User: The target is an NTF2 fold immunity protein domain-containing protein from an unclassified Lactobacillus, and the binder is a nanobody.

Target: MEQIDKRELENQIYSFMKEMNIWEVETEQKYSEVGIEDYGVEAGKKLKSIYDAYLTVKDRHLGRLPIPNAGFPPEYDLNCEKITNVTVLSSKKVKVETIWTHPVVEESKIKYRYIMINSNGKWLLDSKKMYSSVTQKWKGITF

Starting design: DVQLVESGGGLVQPGGSLRLSCAASESNYVLGFMAWYRQGPGEQRELVAVIYFRNITDYADSVKGRFTISRDNAKNMVYLLMSNLRPEDTAVYYCNRLNGGPWGQGTQVTVSS

In silico complex, binder last:
Amino acid sequence: MEQIDKRELENQIYSFMKEMNIWEVETEQKYSEVGIEDYGVEAGKKLKSIYDAYLTVKDRHLGRLPIPNAGFPPEYDLNCEKITNVTVLSSKKVKVETIWTHPVVEESKIKYRYIMINSNGKWLLDSKKMYSSVTQKWKGITF
Amino acid sequence: DVQLVESGGGLVQPGGSLRLSCAASESNYVLGFMAWYRQGPGEQRELVAVIYFRNITDYADSVKGRFTISRDNAKNMVYLLMSNLRPEDTAVYYCNRLNGGPWGQGTQVTVSS
Repeated sequence: MEQIDKRELENQIYSFMKEMNIWEVETEQKYSEVGIEDYGVEAGKKLKSIYDAYLTVKDRHLGRLPIPNAGFPPEYDLNCEKITNVTVLSSKKVKVETIWTHPVVEESKIKYRYIMINSNGKWLLDSKKMYSSVTQKWKGITF
Repeated sequence: DVQLVESGGGLVQPGGSLRLSCAASESNYVLGFMAWYRQGPGEQRELVAVIYFRNITDYADSVKGRFTISRDNAKNMVYLLMSNLRPEDTAVYYCNRLNGGPWGQGTQVTVSS
């Protein structure tokens, strides 16, 4: 029987966050330098490569593709986002909860909830939700 | 001590539009998550709209599709564009950080025929 290795799951989601951070910082800088009209397609291609490596295959509403935005602060940053809980839902499905804290304004926090699914021996990100302070409900968001 | 100054309120007819503005006295105050609240007559102050990141906003169900929150970090400003206004939107509107500290005086919005 396989047991779920929480360290492996955490390392997978940390790797995703790091790749997204690198992409966000680079994309924001390039948009500043040459404009979204000149770089947006390339930014989208790079983002799709990250999505293909880390996300489950399913038909997602557009999300950030095909011409993504990027800004400051980046949404993904290991210095801002900490895992608070990992819940095993089944042998192939895990919920990862995090808190994102703004690097300048500590009171600005978001609770996230990720679903990870094991597909052919690899843990992939399937969905992301944010807790809405306005509605007091979990809301699906894009990666 | 930060000071928040809301403006742009007024008297409008149902179906009208207004754009509220919020100026903060400290530079970079609007870098955090910002929100608009409102308080109707005899009501408690309620959260109406939040801006988290440029592309992530959220709204109370009663205003969704009619109100748009935005910010301009360079100008240290937050805005609320209100469209298709209704009598129940009548309130004093306040901006602040989400779960933030001191309140400004707000700006009155009155929707009446």

How does it sit?

Model: The structures and outcomes here are all predictions; none is measured. Numbering is sequential along each chain, not by an antibody scheme.

The binder's Phe33, in CDR1, and Phe53, in CDR2, lie against target Trp100 and Ile110. Also in CDR2, Tyr52 meets target Ile110 and Met130, while Asp58 hydrogen-bonds to target Ser132 and forms a salt bridge with Lys139. From CDR3, Arg97 and Leu98 reach target Val105 and Ser133, respectively.

User: Does N28T/F33N cost us anything in binding to the target?

Model: No, it is predicted to gain binding. Position 28 makes no lasting contact either way. Asn33 gives up the ring's contacts with target Trp100 and Ile110, keeps the backbone hydrogen bond to Ser108 and adds a bond to the Lys109 backbone. A small polar residue may suit this exposed backbone, though neither swap is tested alone. The binder's Tyr52 also gains a hydrogen bond to the backbone of target Ser133. This variant becomes the incumbent, the best design so far.

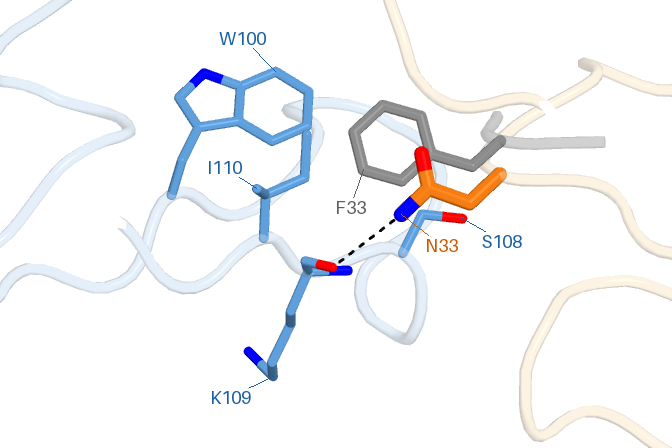
F33N beside target Trp100, Ser108, Lys109 and Ile110, with the old side chain gray, the new one orange and target residues blue. Throughout, dashed lines are the polar contacts of just the one model drawn; some don't hold up in repeat predictions, and the text doesn't count them.

User: How's binding affected by R54N?

Model: Positively, in the prediction. Arg54, in CDR2, forms a salt bridge with target Glu24 but sits near the like charge of target Arg64. Asn54 instead rests against target Ile110 and hydrogen-bonds to Tyr112, while the binder's Phe53 gains contact with target Ser108 and Lys109. Less repulsion and a closer fit probably outweigh the lost salt bridge. The swap joins the incumbent.

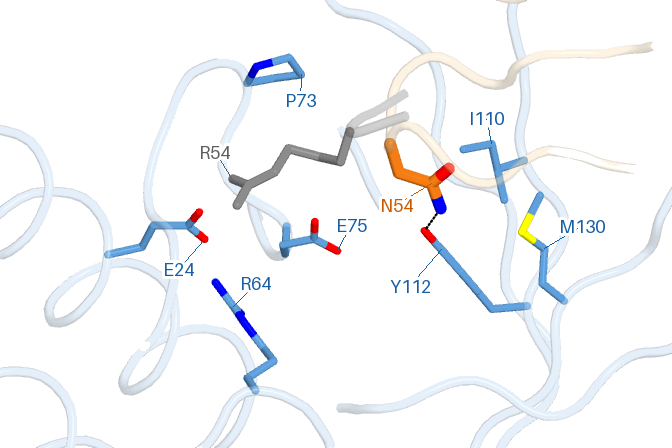
R54N with target Glu24, Arg64, Ile110 and Tyr112.

User: Is this binder improved by Y52F/D58T/R97K?

Model: It appears not; predicted binding worsens sharply, and no reliable pose emerges. Phe52 lacks the hydroxyl that presumably bonds to target Ser133. Thr58 replaces a carboxylate bonded to target Ser132 and Thr135, and Lys97 alters the salt-bridge partner of target Glu107. The damage can't be assigned to one swap.

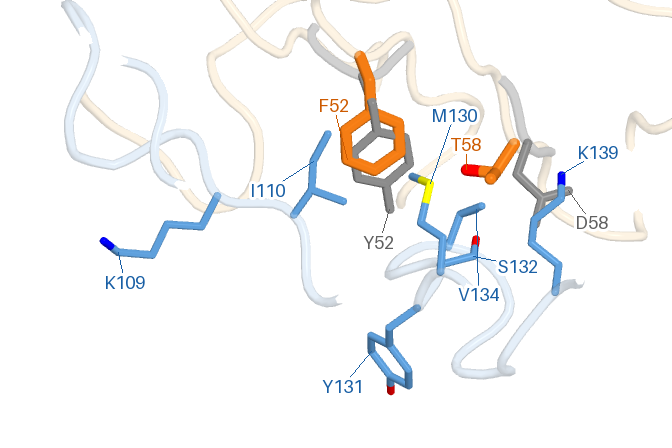
Y52F and D58T laid onto the earlier pose, with target Ile110, Met130, Ser132 and Val134.

User: State whether G32K/F53H is favourable or unfavourable for binding.

Model: Strongly unfavourable, as modelled, with no dependable placement. Gly32, in CDR1, just grazes target His102, Val105 and Ser108, so lysine may not fit. Phe53 nestles among target Trp100, His102, Ser108, Lys109 and Ile110, a partly greasy patch that may suit polar histidine less well.

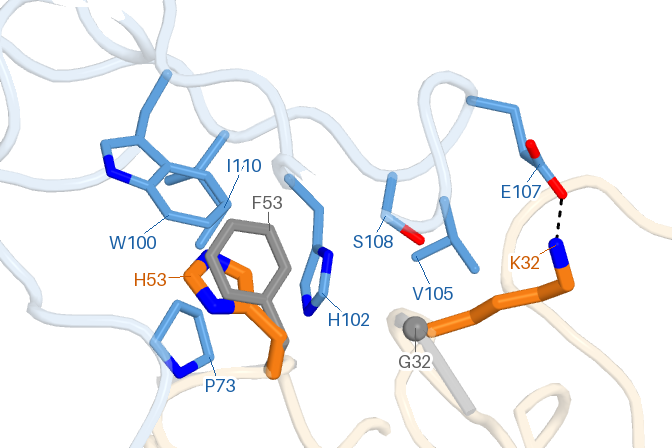
F53H and G32K with target Trp100, His102, Val105, Ser108 and Ile110.

User: Does G32Y/T57V cost us anything in binding?

Model: Yes, a great deal of predicted binding is lost. Val57 keeps threonine's backbone hydrogen bond to target Lys139. Tyr32 reaches target Val105 and Glu107, but the binder's Val30 loses target Val104 and Val105 as its neighbour Leu31 moves onto them. The binder's Phe53 also leaves target Lys109. The bulky ring may be displacing CDR1.

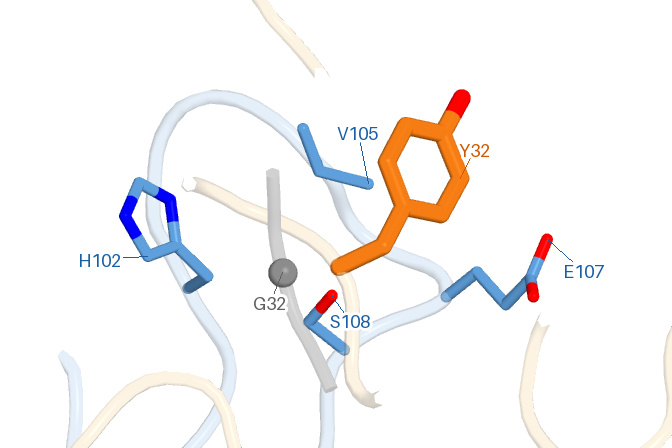
G32Y with target His102, Val105, Glu107 and Ser108.

User: How's binding affected by N33H/L98Q?

Model: Negatively, according to the prediction. His33 keeps asparagine's bonds to target Ser108 and Lys109 and adds contact with Ile110, which the binder's Tyr52 loses. Gln98 hydrogen-bonds to target Ser133, where leucine simply rests. The binder's Val30 also leaves target Val104 and Val105. Histidine may crowd Tyr52, but either swap could be responsible.

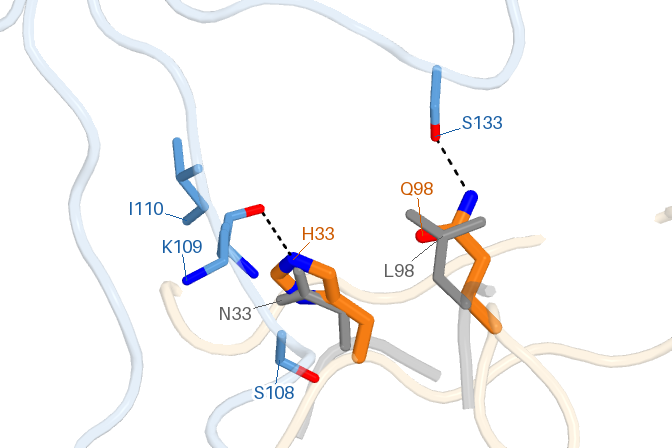
N33H and L98Q with target Ser108, Lys109, Ile110 and Ser133.

User: Is the binder improved by Y52T/D58S?

Model: It appears not; it is predicted to be far worse and finds no convincing pose. Thr52 is probably too short to span target Ile110, Met130 and Ser133 as tyrosine does. Ser58 lacks aspartate's charge and some of its reach toward target Ser132 and Thr135.

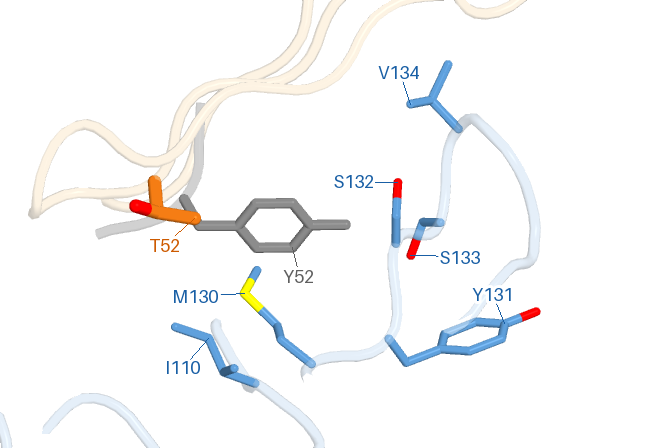
Y52T laid onto the earlier pose, with target Ile110, Met130, Ser132 and Ser133.

User: Is Y52L favourable or unfavourable for binding?

Model: Very unfavourable, in the prediction. Leucine still touches target Ile110 and Met130 but cannot make tyrosine's bond to the Ser133 backbone. The binder's Phe53 also loses target Lys109, and its Asn54 loses Ile110. As a lone swap, this suggests that a greasy side chain is not enough: tyrosine's shape and hydroxyl seem to seat CDR2.

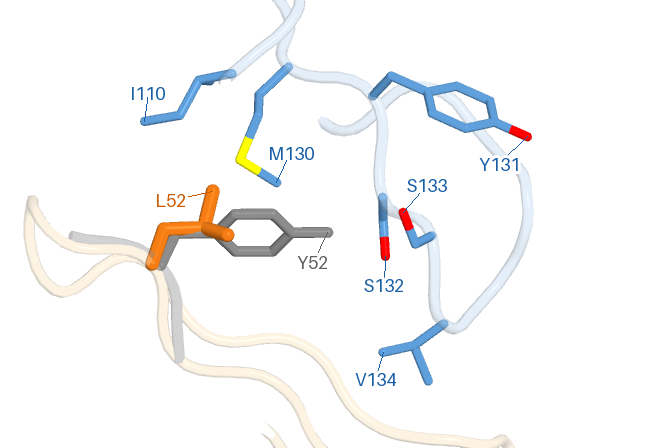
Y52L with target Ile110, Met130 and Ser133.

User: Does V30M/L31S/Y52H cost us any binding?

Model: Yes, the predicted loss is large. Met30 drops valine's contacts with target Val104 and Val105, while Ser31 gains a backbone hydrogen bond to target His102. His52, like leucine, keeps target Ile110 and Met130 but misses Ser133. That fits a need for tyrosine, though the other swaps may contribute.

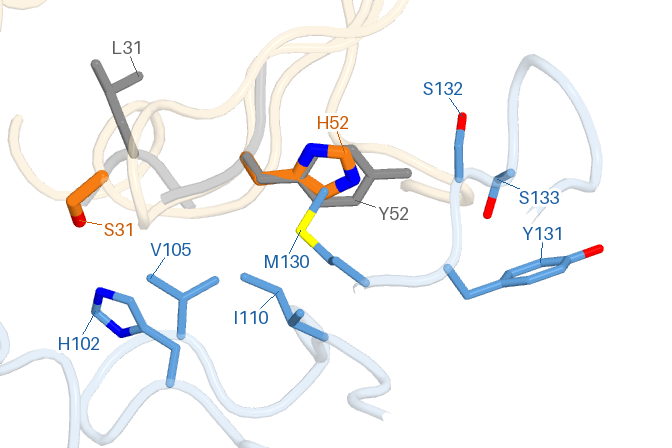
Y52H and L31S with target His102, Ile110, Met130 and Ser133.

User: How's binding affected by G32S/V50R?

Model: Very negatively, as computed, with no trustworthy pose. Val50, in CDR2, makes a hydrophobic contact with target Val134, a likely poor setting for long, charged arginine. Serine adds a side chain where Gly32 already skims the target. Each replacement of Gly32 fares badly, but always alongside another swap.

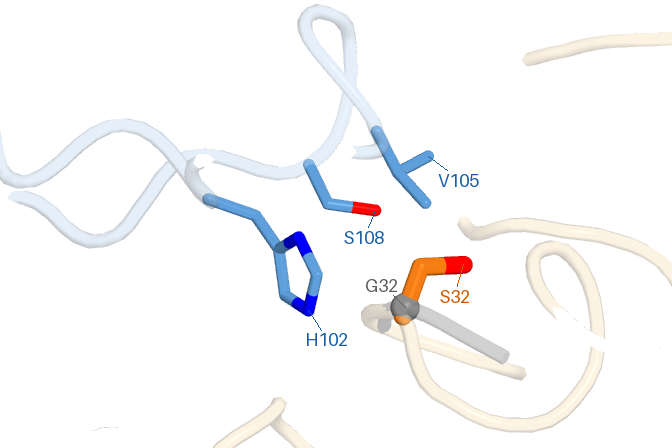
G32S laid onto the earlier pose, with target His102, Val105 and Ser108.

User: Is the binder improved by V30Q/L98T?

Model: It appears not; predicted binding falls steeply. Gln30 keeps target Val104 but loses Val105, and the shorter Thr98 no longer holds against target Ser133. The binder's Asp58 loses its bond to target Thr135, and its Arg97 loses the salt bridge to Glu107. The interface seems to loosen in several places.

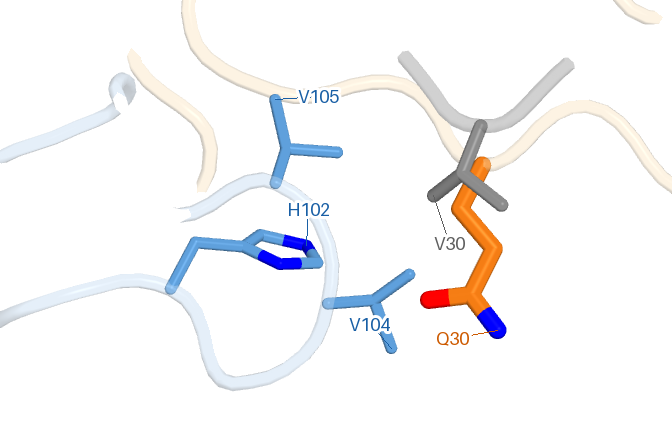
V30Q with target His102, Val104 and Val105.

User: State whether V50L/F53L/I56L is favourable or unfavourable.

Model: Highly unfavourable, by prediction, and the binder can't be placed with confidence. In the incumbent, Val50 meets target Val134, Phe53 lies by target Trp100 and Ile110, and Ile56 touches target Met130, Lys139 and Ile141. Leucine keeps all these CDR2 positions hydrophobic, so shape probably matters at one or more.

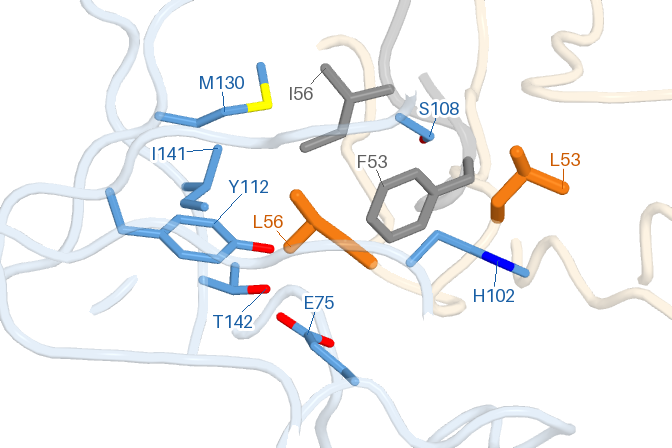
F53L and I56L with target His102, Ser108, Met130 and Ile141.

User: Does N33R/I56V cost us anything?

Model: Yes, predicted binding drops heavily, and no credible pose remains. Arginine may be too long to bond to target Ser108 and Lys109 as Asn33 does. Valine trims a carbon from Ile56, which could loosen its fit against target Met130 and Ile141.

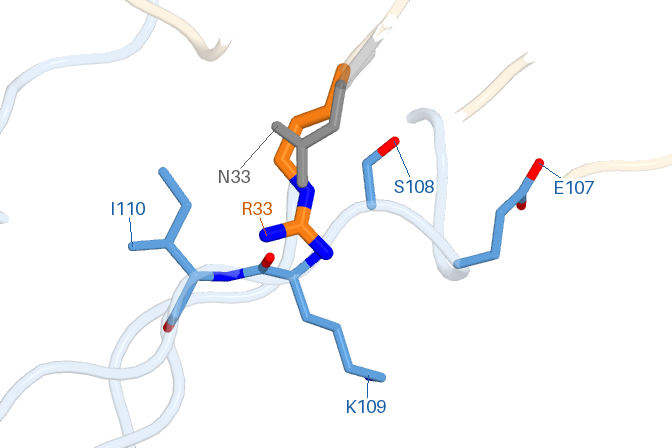
N33R laid onto the earlier pose, with target Glu107, Ser108, Lys109 and Ile110.

User: How's binding affected by L31R/N33L?

Model: Negatively, by a wide predicted margin. Leu31 has no lasting contact in the incumbent, and Arg31 only brushes target Phe72 and Pro73. Leu33 trades asparagine's hydrogen bonds for contact with target Trp100 and Ile110, recalling the starting phenylalanine. The binder shifts, and its Tyr52 loses the bond to target Ser133. Polar bonding at position 33 may help hold the orientation.

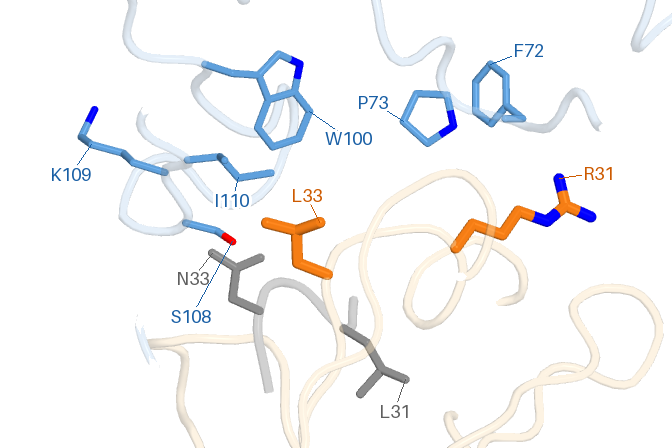
N33L and L31R with target Phe72, Pro73, Trp100, Ser108 and Ile110.

User: Is the binder improved by N54Q?

Model: It appears not; modelled binding worsens. Glutamine has the same amide on a longer arm. It lies against target Glu75 and Trp100, giving up asparagine's contact with Ile110 and bond to Tyr112. Since this swap stands alone and arginine also does worse, a short side chain seems to fit best.

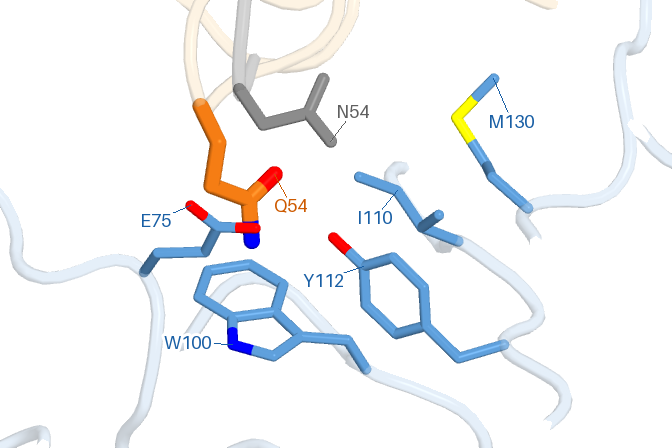
N54Q with target Glu75, Trp100, Ile110 and Tyr112.

User: Is T28N/N55G/R97G favourable or unfavourable for binding?

Model: Favourable, in the prediction, and it becomes the incumbent. The restored Asn28 only grazes target Val104 and Val105, and position 55 has no lasting contact before or after. Gly97 gives up arginine's contact with target Val105 and salt bridge to Glu107, and the binder's Val30 leaves both target valines. Its Asp58 regains the salt bridge to target Lys139, but that also happens in several losing variants. The contacts don't explain this gain.

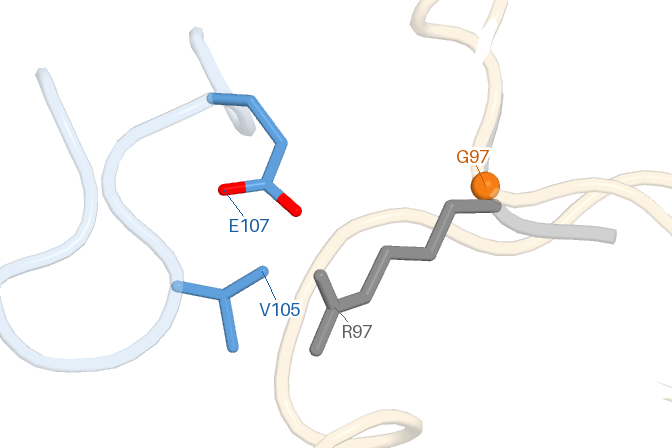
R97G with target Val105 and Glu107.

User: Which design is best overall?

Model: That last variant, which carries F33N, R54N, N55G and R97G relative to the start. Its predicted binding is far better than the starting design's, and its interface is modelled with confidence.

Final design: DVQLVESGGGLVQPGGSLRLSCAASESNYVLGNMAWYRQGPGEQRELVAVIYFNGITDYADSVKGRFTISRDNAKNMVYLLMSNLRPEDTAVYYCNGLNGGPWGQGTQVTVSS

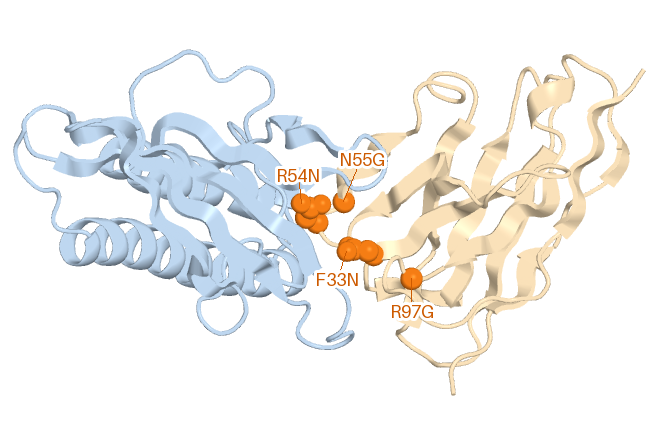
The whole final complex, with the target pale blue, the binder pale orange and side chains that differ from the start as orange spheres.

User: What does this target want from a binder?

Model: The predictions favour an interface carried mainly by CDR2. Single swaps support tyrosine at 52, covering target Ile110 and Met130 while bonding to the Ser133 backbone, and a short amide at 54, reaching target Tyr112.

Combined swaps give less certain support to the rest. They favour Phe53 by target Trp100, branched hydrophobic Val50 by target Val134, Ile56 by target Met130 and Ile141, and acidic Asp58 among target Ser132, Thr135 and Lys139. Outside CDR2, they favour small, polar Asn33 along target Ser108 and Lys109, Gly32 where room looks tight, and Leu98 against target Ser133.

The predictions argue against replacing Tyr52, lengthening position 54, adding bulk at 32 or 33, and assuming hydrophobic residues are interchangeable. Salt bridges to target Glu24 and Glu107 appear dispensable, since predicted binding improves in variants that give them up.